# Mutating a minibinder against a DUF2190 family protein

Target sequence: MSVCFNGISDVVVTFQTASAAIGDLVAVSANKTVEKAGASDSICGLVVSKNGGFVGVQIKGAMELSCTDSAIALGRQEIVPDGSNGIKKPASGASGLPVLVVDMNSDKSKVTVIL

Starting design: HHLSPEEEREIERFVNEVMREVRRAMRETGGMLSEMSINFSVDGVPHRVTFEVDPGAREFLREYMREVVNQ

Computed backbone of the complex, before any changes:
Amino acid sequence: MSVCFNGISDVVVTFQTASAAIGDLVAVSANKTVEKAGASDSICGLVVSKNGGFVGVQIKGAMELSCTDSAIALGRQEIVPDGSNGIKKPASGASGLPVLVVDMNSDKSKVTVIL
Amino acid sequence: HHLSPEEEREIERFVNEVMREVRRAMRETGGMLSEMSINFSVDGVPHRVTFEVDPGAREFLREYMREVVNQ
């Protein structure tokens, strides 16, 4: 019998929050603290759990996100928050979070990314 | 449903390897790591497990692996 460890896929980290909720894209707002990301903020991750003043934030792995930008494409892309828990491409000349886009629905309103 | 001594050793080796990665990730996140998913294979068959990073994680992984190997 051979057991082989092939790697880490998903990582969830606990942060403090005043107001972030499950389904929010969040940015780091202070030490060990996140809040809902505004448009074009630096993305920390996606809130997947909440217990009181703490949230579990997925910082790596696959997730499905809403998308408002028809210019998004499959493959290596950069993304920013759109301010409403969806994603868009950064403005021309700006930087975003590097992700791998692996799936999109027909009107590109839902995309699956790997962080 | 008995595992051989060889199977128990292989499970323990795997669990030790995963726990080294958990400790490294815990250090890198300043103690804030709360959950991980990992990919592994048993005789080339792919598996994935999600577990909470807490004092029981080692025993959880050991028992999870015993069930997988005993299939």
């Amino acid at each position: 019998m051979s057991v082989c460890f092939n790697g880490i896929s998903d990582v969830v980290v606990t942060f403090q929050t005043a107001s972030a909720a499950i389904g929010d894209l969040v940015a780091v707002s202070a030490n060990k603290t996140v809040e809902k990301a505004g448009a074009s903020d630096s993305i920390c991750g996606l809130v997947v759990s909440k217990n009181g003043g703490f949230v579990g934030v997925q910082i790596k792995g696959a997730m499905e996100l809403s998308c408002t930008d028809s210019a998004i494409a499959l493959g290596r892309q950069e993304i920013v928050p759109d301010g409403s828990n969806g994603i868009k491409k950064p403005a021309s000349g700006a930087s975003g979070l590097p992700v791998l886009v692996v799936d999109m629905n027909s009107d590109k309103s839902k995309v699956t990314v790997i962080l | 449903h008995h595992l051989s001594p060889e199977e128990e050793r292989e499970i323990e080796r795997f669990v030790n390897e995963v726990m080294r990665e958990v400790r490294r990730a815990m250090r890198e996140t300043g103690g804030m790591l709360s959950e991980m998913s990992i990919n592994f294979s048993v005789d080339g068959v792919p598996h994935r497990v999600t577990f909470e990073v807490d004092p029981g994680a080692r025993e959880f992984l050991r028992e999870y692996m015993r069930e997988v190997v005993n299939q």

The starting design, a 71-residue minibinder, laid its first strand along the N-terminal stretch of a DUF2190 family protein, pairing backbone to backbone at points between target Ser2 and Thr14. Its first helix covered target Met1, Val3 and Phe5, and its second also reached Met1 and Val3. All structures and binding changes here were computed, not observed in experiments.

Each design was compared with the parent sequence, the best one so far. Residues belong to the binder unless labelled as the target's.

## E17R

The predicted effect of E17R on binding was negligible. Arginine packed against target Phe5 as glutamate had, suggesting that this first-helix contact depended little on charge. The parent was kept.

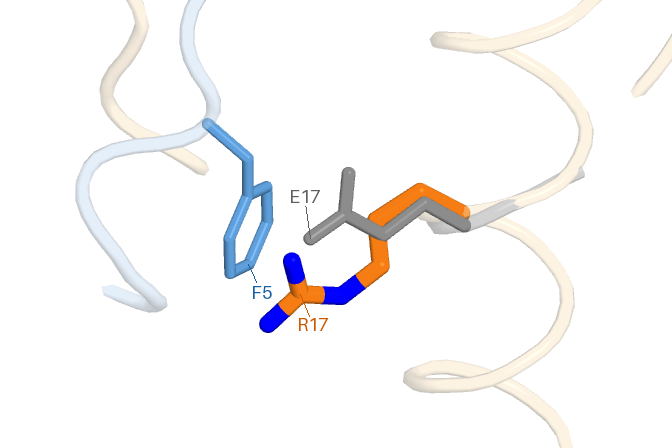
E17R beside target Phe5, with the old side chain gray, the new one orange and target residues blue. Dashes in these pictures mark polar contacts in a single prediction; the text goes by what most predictions agree on, which may be fewer bonds.

## I38V

Incorporating I38V left predicted affinity about the same, and it was not adopted. Valine, one carbon smaller, still reached target Phe5 and Ile8 from the first strand.

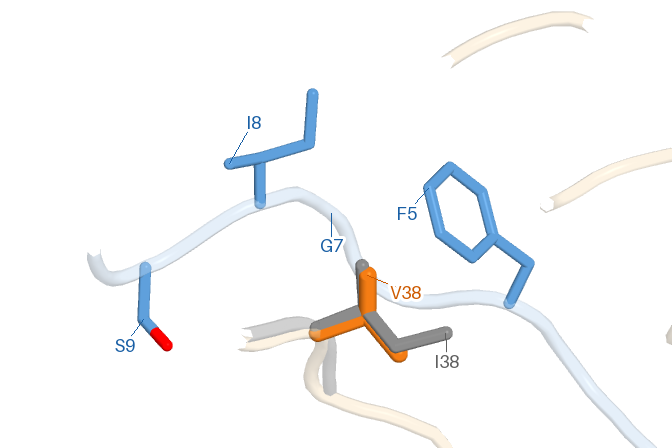
I38V with target Phe5, Gly7, Ile8 and Ser9.

## E35Y+E52P

With E35Y+E52P, the binder was predicted to bind less readily. Tyr35 kept the backbone pairing and packing with target Val12, while Ser34 traded a hydrogen bond to that residue for packing. Position 52 had no steady target contact, but proline lacks a backbone NH and may have disturbed the second strand. Neither mutation was kept.

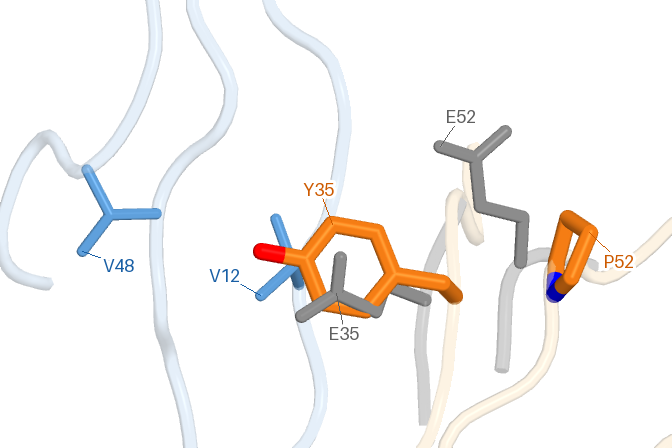
E35Y+E52P with target Val12 and Val48.

## M32F+N39H

The modelled effect of M32F+N39H was strongly unfavorable, and the pair was dropped. In the parent, loop residue Met32 lay against target Val13, Phe15 and Lys32, and Asn39 paired with the backbone of target Asn6 and Gly7. The mutant could not be placed reliably, so its contacts offered no explanation.

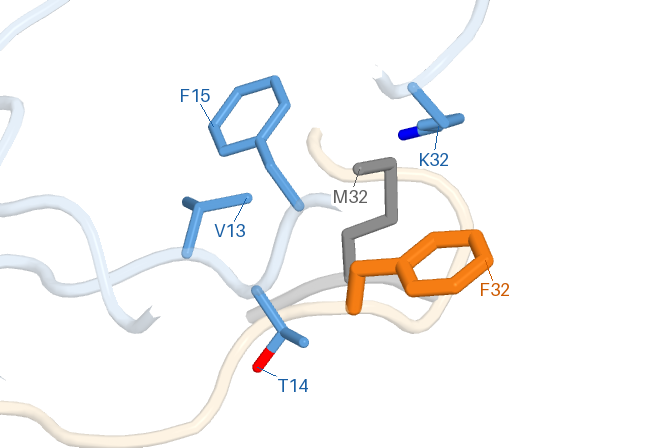
M32F with target Val13, Thr14, Phe15 and Lys32.

## I11L+S41Q

Introducing I11L+S41Q hardly altered predicted affinity, so the parent stayed. Either side chain at position 11 only grazed target Met1. Gln41 remained paired with target Cys4 and exchanged a hydrogen bond to target Asn6 for packing. Ser37 lost a hydrogen bond to target Asp10 and Val42 left target Met1, with little apparent net cost.

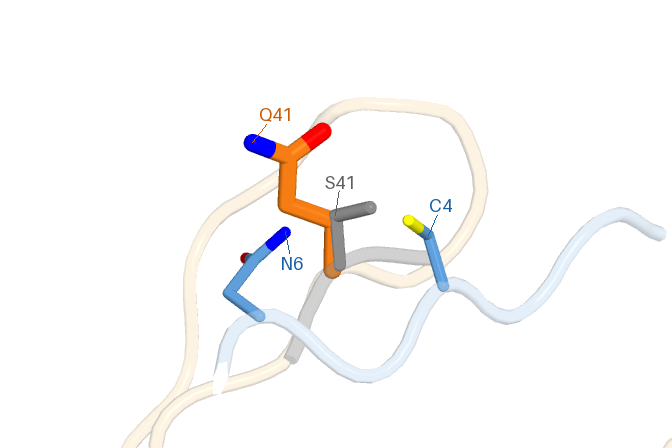
S41Q with target Cys4 and Asn6.

## A25W+N39D

Carrying A25W+N39D, the binder was expected to bind more readily, and this became the parent sequence. Ala25 had made no steady contact, whereas tryptophan reached from the first helix to target Ile8 and Val11. Glu21 also gained packing on target Ile8, and Asp39 preserved the backbone pairing. Added hydrophobic burial plausibly outweighed the loss of Ser41's hydrogen bond to target Asn6 and Arg48's salt bridge with target Asp10, though this design did not separate the mutations.

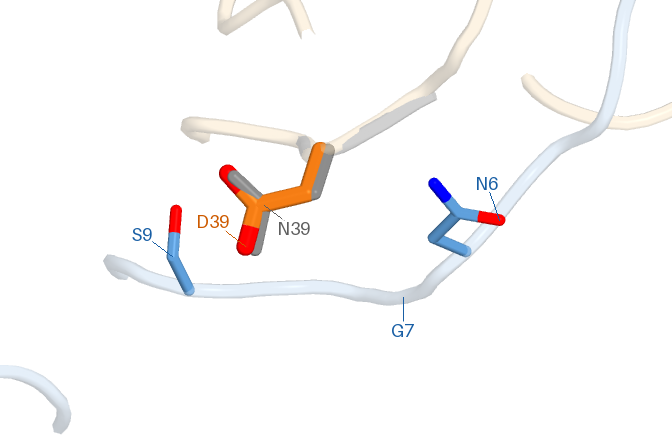
N39D with target Asn6, Gly7 and Ser9.

## I38V

On the new parent, the computed effect of I38V was about neutral, and it was set aside. Valine touched target Phe5 but no longer Ile8, and Glu10 lost its packing on target Val3.

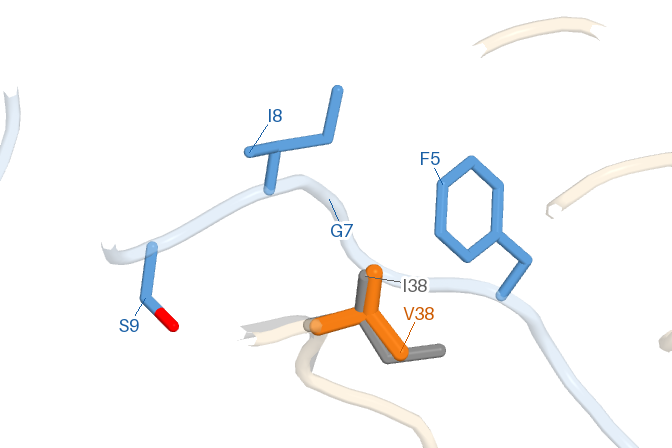
I38V with target Phe5, Gly7, Ile8 and Ser9.

## W25M+M36R

Incorporating W25M+M36R sharply reduced predicted affinity, and neither mutation was retained. Both original residues had packed on target Ile8. Shrinking one and placing a charge at the other may have spoiled this hydrophobic patch, but the model found no dependable arrangement to inspect.

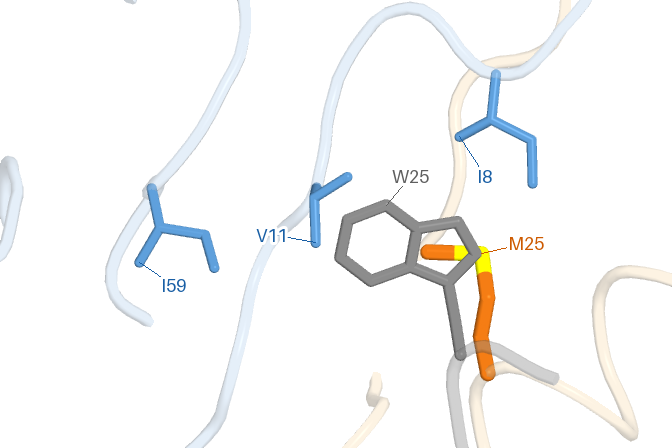
W25M with target Ile8, Val11 and Ile59.

## R13E+E35Y

With R13E+E35Y, the binder was modelled as binding less readily, leaving the parent in place. Arg13 had hydrogen-bonded to the backbone of target Val3; glutamate made no steady contact, and Glu10 also lost its hold there. Tyr35 stayed on target Val12, while Ser34 again swapped a hydrogen bond for packing. Either site could have been responsible.

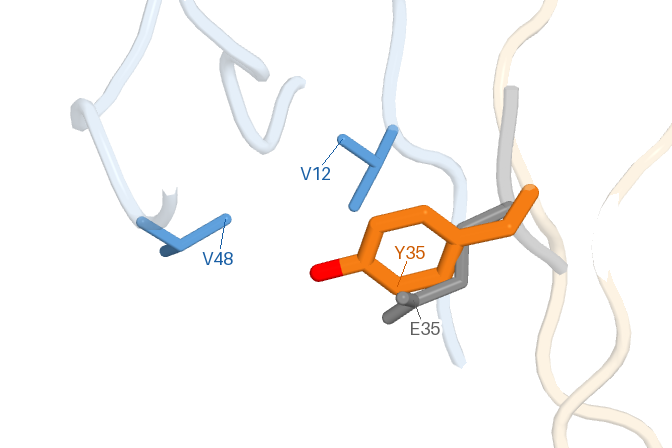
E35Y with target Val12 and Val48.

## L33V

The predicted effect of L33V was favorable, and it joined the parent sequence. In the loop before the first strand, leucine had only brushed target Val11, Val12 and Val13. Valine packed on target Val11, suggesting that its compact, branched shape fitted better.

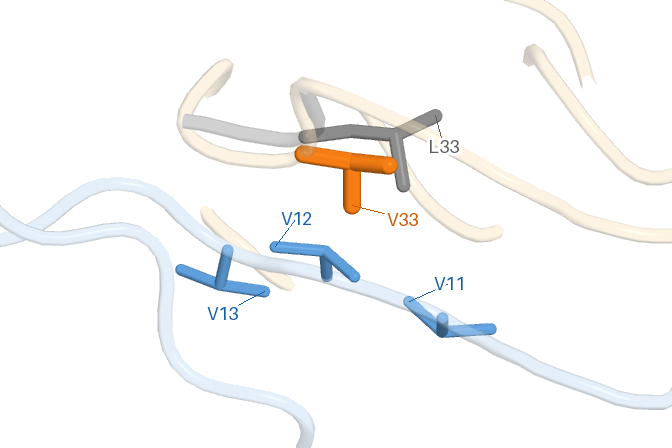
L33V with target Val11, Val12 and Val13.

## E35D+R48H

Adding E35D+R48H lowered predicted affinity, and the pair was discarded. Asp35 kept its contacts with target Val12, and His48, like the arginine, hardly met target Ser9 and Asp10. Trp25 lost contact with target Ile8, but the mutated sites offered no clear explanation.

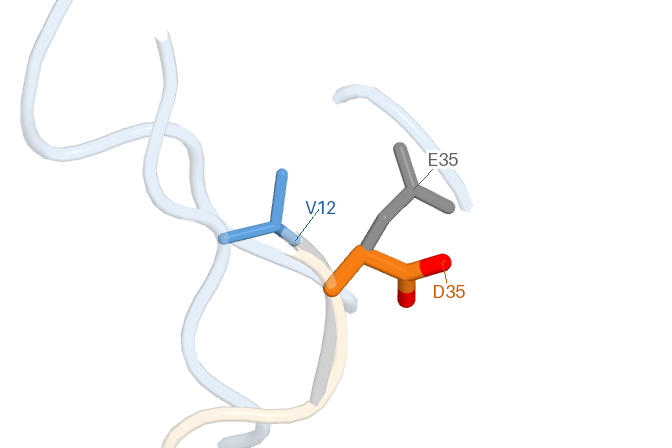
E35D with target Val12.

## M32K+S41T

Bearing M32K+S41T, the binder was expected to bind less readily, so the parent stood. Thr41 kept the pairing with target Cys4. The binder's new lysine held the backbone bond to target Thr14 but lost methionine's packing on target Val13 and Phe15. It also lay against target Lys32, so lost burial and like-charge repulsion were plausible causes.

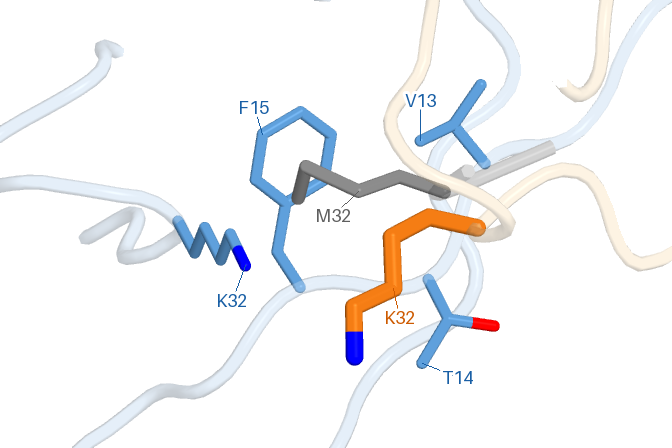
M32K with target Val13, Thr14, Phe15 and Lys32.

## F14H+M36Q

The computed effect of F14H+M36Q was strongly unfavorable, and both were dropped. His14 still touched target Val3 and Phe5, and Gln36 touched target Val11 as well as Ile8, although Trp25 lost that Ile8 contact. Arg48 regained bonds to target Ser9 and Asp10. The likely cost was burying polar groups against hydrophobic side chains.

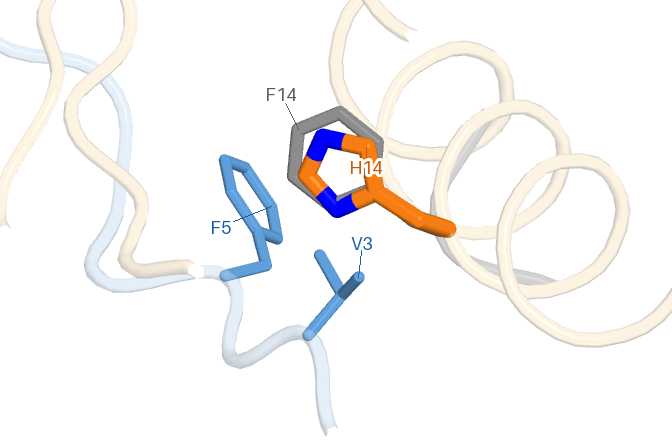
F14H with target Val3 and Phe5.

## M32I+S37K

Incorporating M32I+S37K reduced predicted affinity, and the parent was retained. Ile32 kept target Val13 and Lys32 but no longer reached Phe15. Lys37 replaced serine's hydrogen bond to target Asp10 with a salt bridge, which did not secure a net gain.

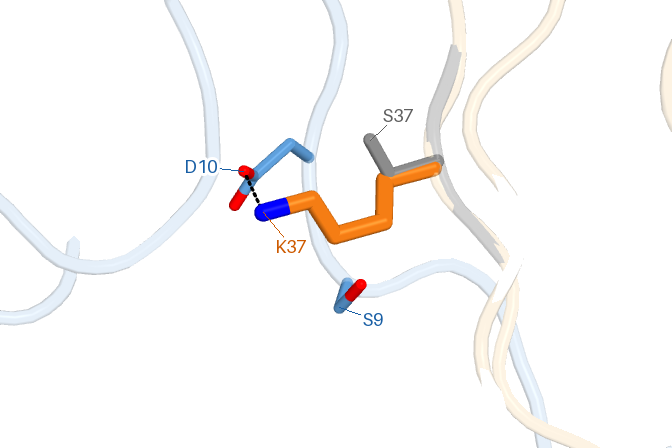
S37K with target Ser9 and Asp10.

## I38V+S41T

With I38V+S41T, the binder was predicted to bind more readily, and this became the parent sequence. Val38 touched only target Phe5, and Thr41 stayed paired with target Cys4. Arg48 gained a hydrogen bond to target Ser9 and a salt bridge with target Asp10. Meanwhile, Trp25 left target Ile8, Val33 left target Val11, and Ser37 lost a hydrogen bond to target Asp10.

These mixed changes did not clearly explain the gain. Threonine favors strands and may have steadied the pairing, but it was never tested alone.

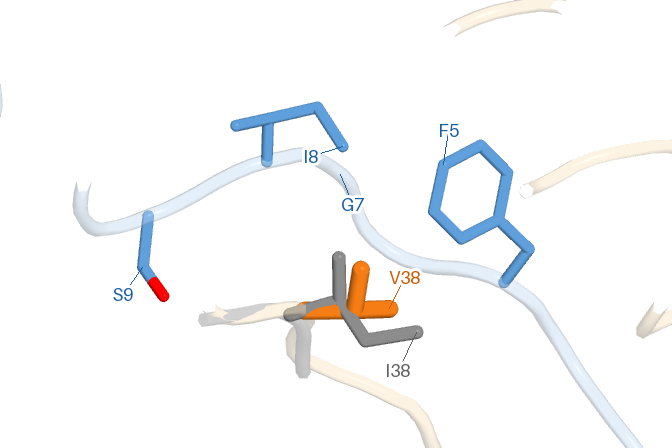
I38V with target Phe5, Gly7, Ile8 and Ser9.

## W25A

The modelled effect of W25A was strongly unfavorable, so tryptophan stayed. It had packed on target Val11 and Lys60, whereas alanine made no steady contact. Val33 returned to target Val11 without making up the loss. This single reversion showed how much the prediction relied on Trp25.

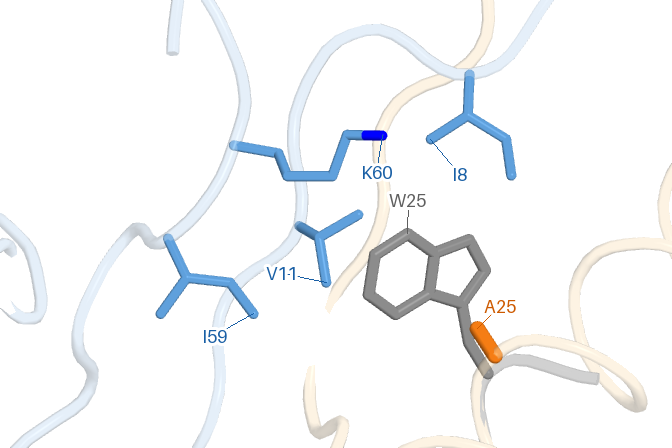
W25A with target Ile8, Val11, Ile59 and Lys60.

## W25K

Introducing W25K lowered predicted affinity, though less than alanine had, and it was not kept. Lysine packed on target Ile8 instead of Val11 and Lys60. Val38 also reached target Ile8, while Arg48 lost its salt bridge. Lysine's carbon chain probably supplied only part of the ring's nonpolar surface.

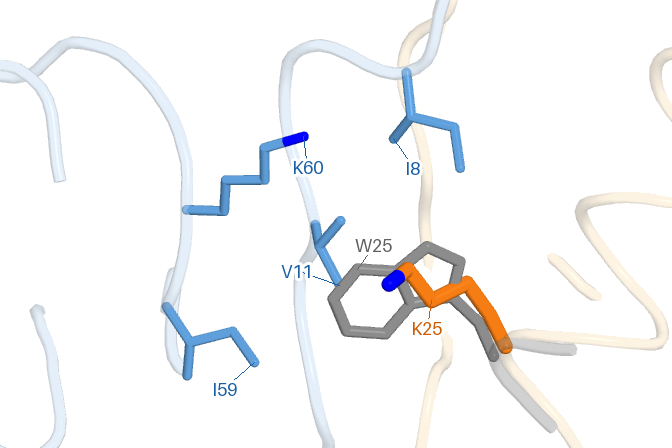
W25K with target Ile8, Val11, Ile59 and Lys60.

## E17D+E35D

Carrying E17D+E35D, the binder was expected to bind less readily, and the parent remained. The shorter acids still touched target Phe5 and Val12, respectively, but Ser34 lost its hydrogen bond to target Thr14. Val33 and Met36 gained packing on target Val11, and Ser37 regained its bond to target Asp10. Aspartate's poor fit to helices and strands may explain what these contacts did not.

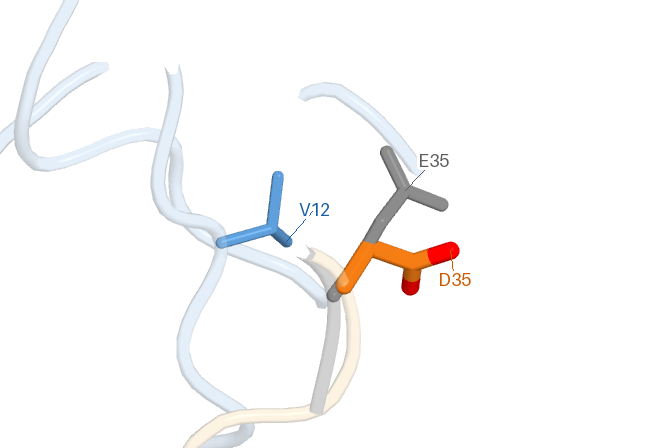
E35D with target Val12.

## What this target wants from a binder

The best design overall carried A25W+L33V+I38V+N39D+S41T. It was predicted to bind far better than the start, with a confidently modelled interface.

Final sequence: HHLSPEEEREIERFVNEVMREVRRWMRETGGMVSEMSVDFTVDGVPHRVTFEVDPGAREFLREYMREVVNQ

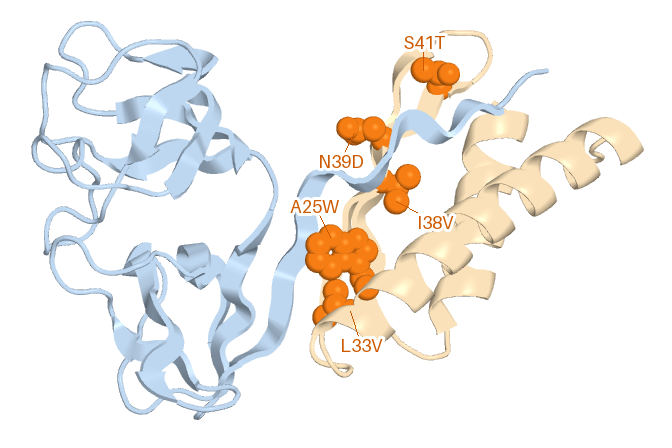
The final complex, with the target pale blue, the binder pale orange and side chains that differ from the start as orange spheres.

The predictions favored a strand paired along the target's N-terminal stretch, backed by hydrophobic side chains. The clearest preferences came from single mutations: tryptophan at position 25, over target Val11 and Lys60, and valine rather than leucine at 33. Paired mutations pointed less directly to keeping Phe14 against target Val3 and Phe5, Met36 against target Ile8, and flexible Met32 reaching target Val13 and Phe15.

Along the strand, the predictions favored the strand-friendly pair Val38 and Thr41 and accommodated Asp39. They also supported keeping Glu35, since every design replacing it fared worse, although always with another mutation. Position 17 tolerated a charge reversal.

The predictions disfavored a small or charged residue at 25, and designs with polar or charged replacements at 14, 32 or 36. A new salt bridge to target Asp10 did not guarantee a better prediction, so preserving the hydrophobic packing appeared the safer priority.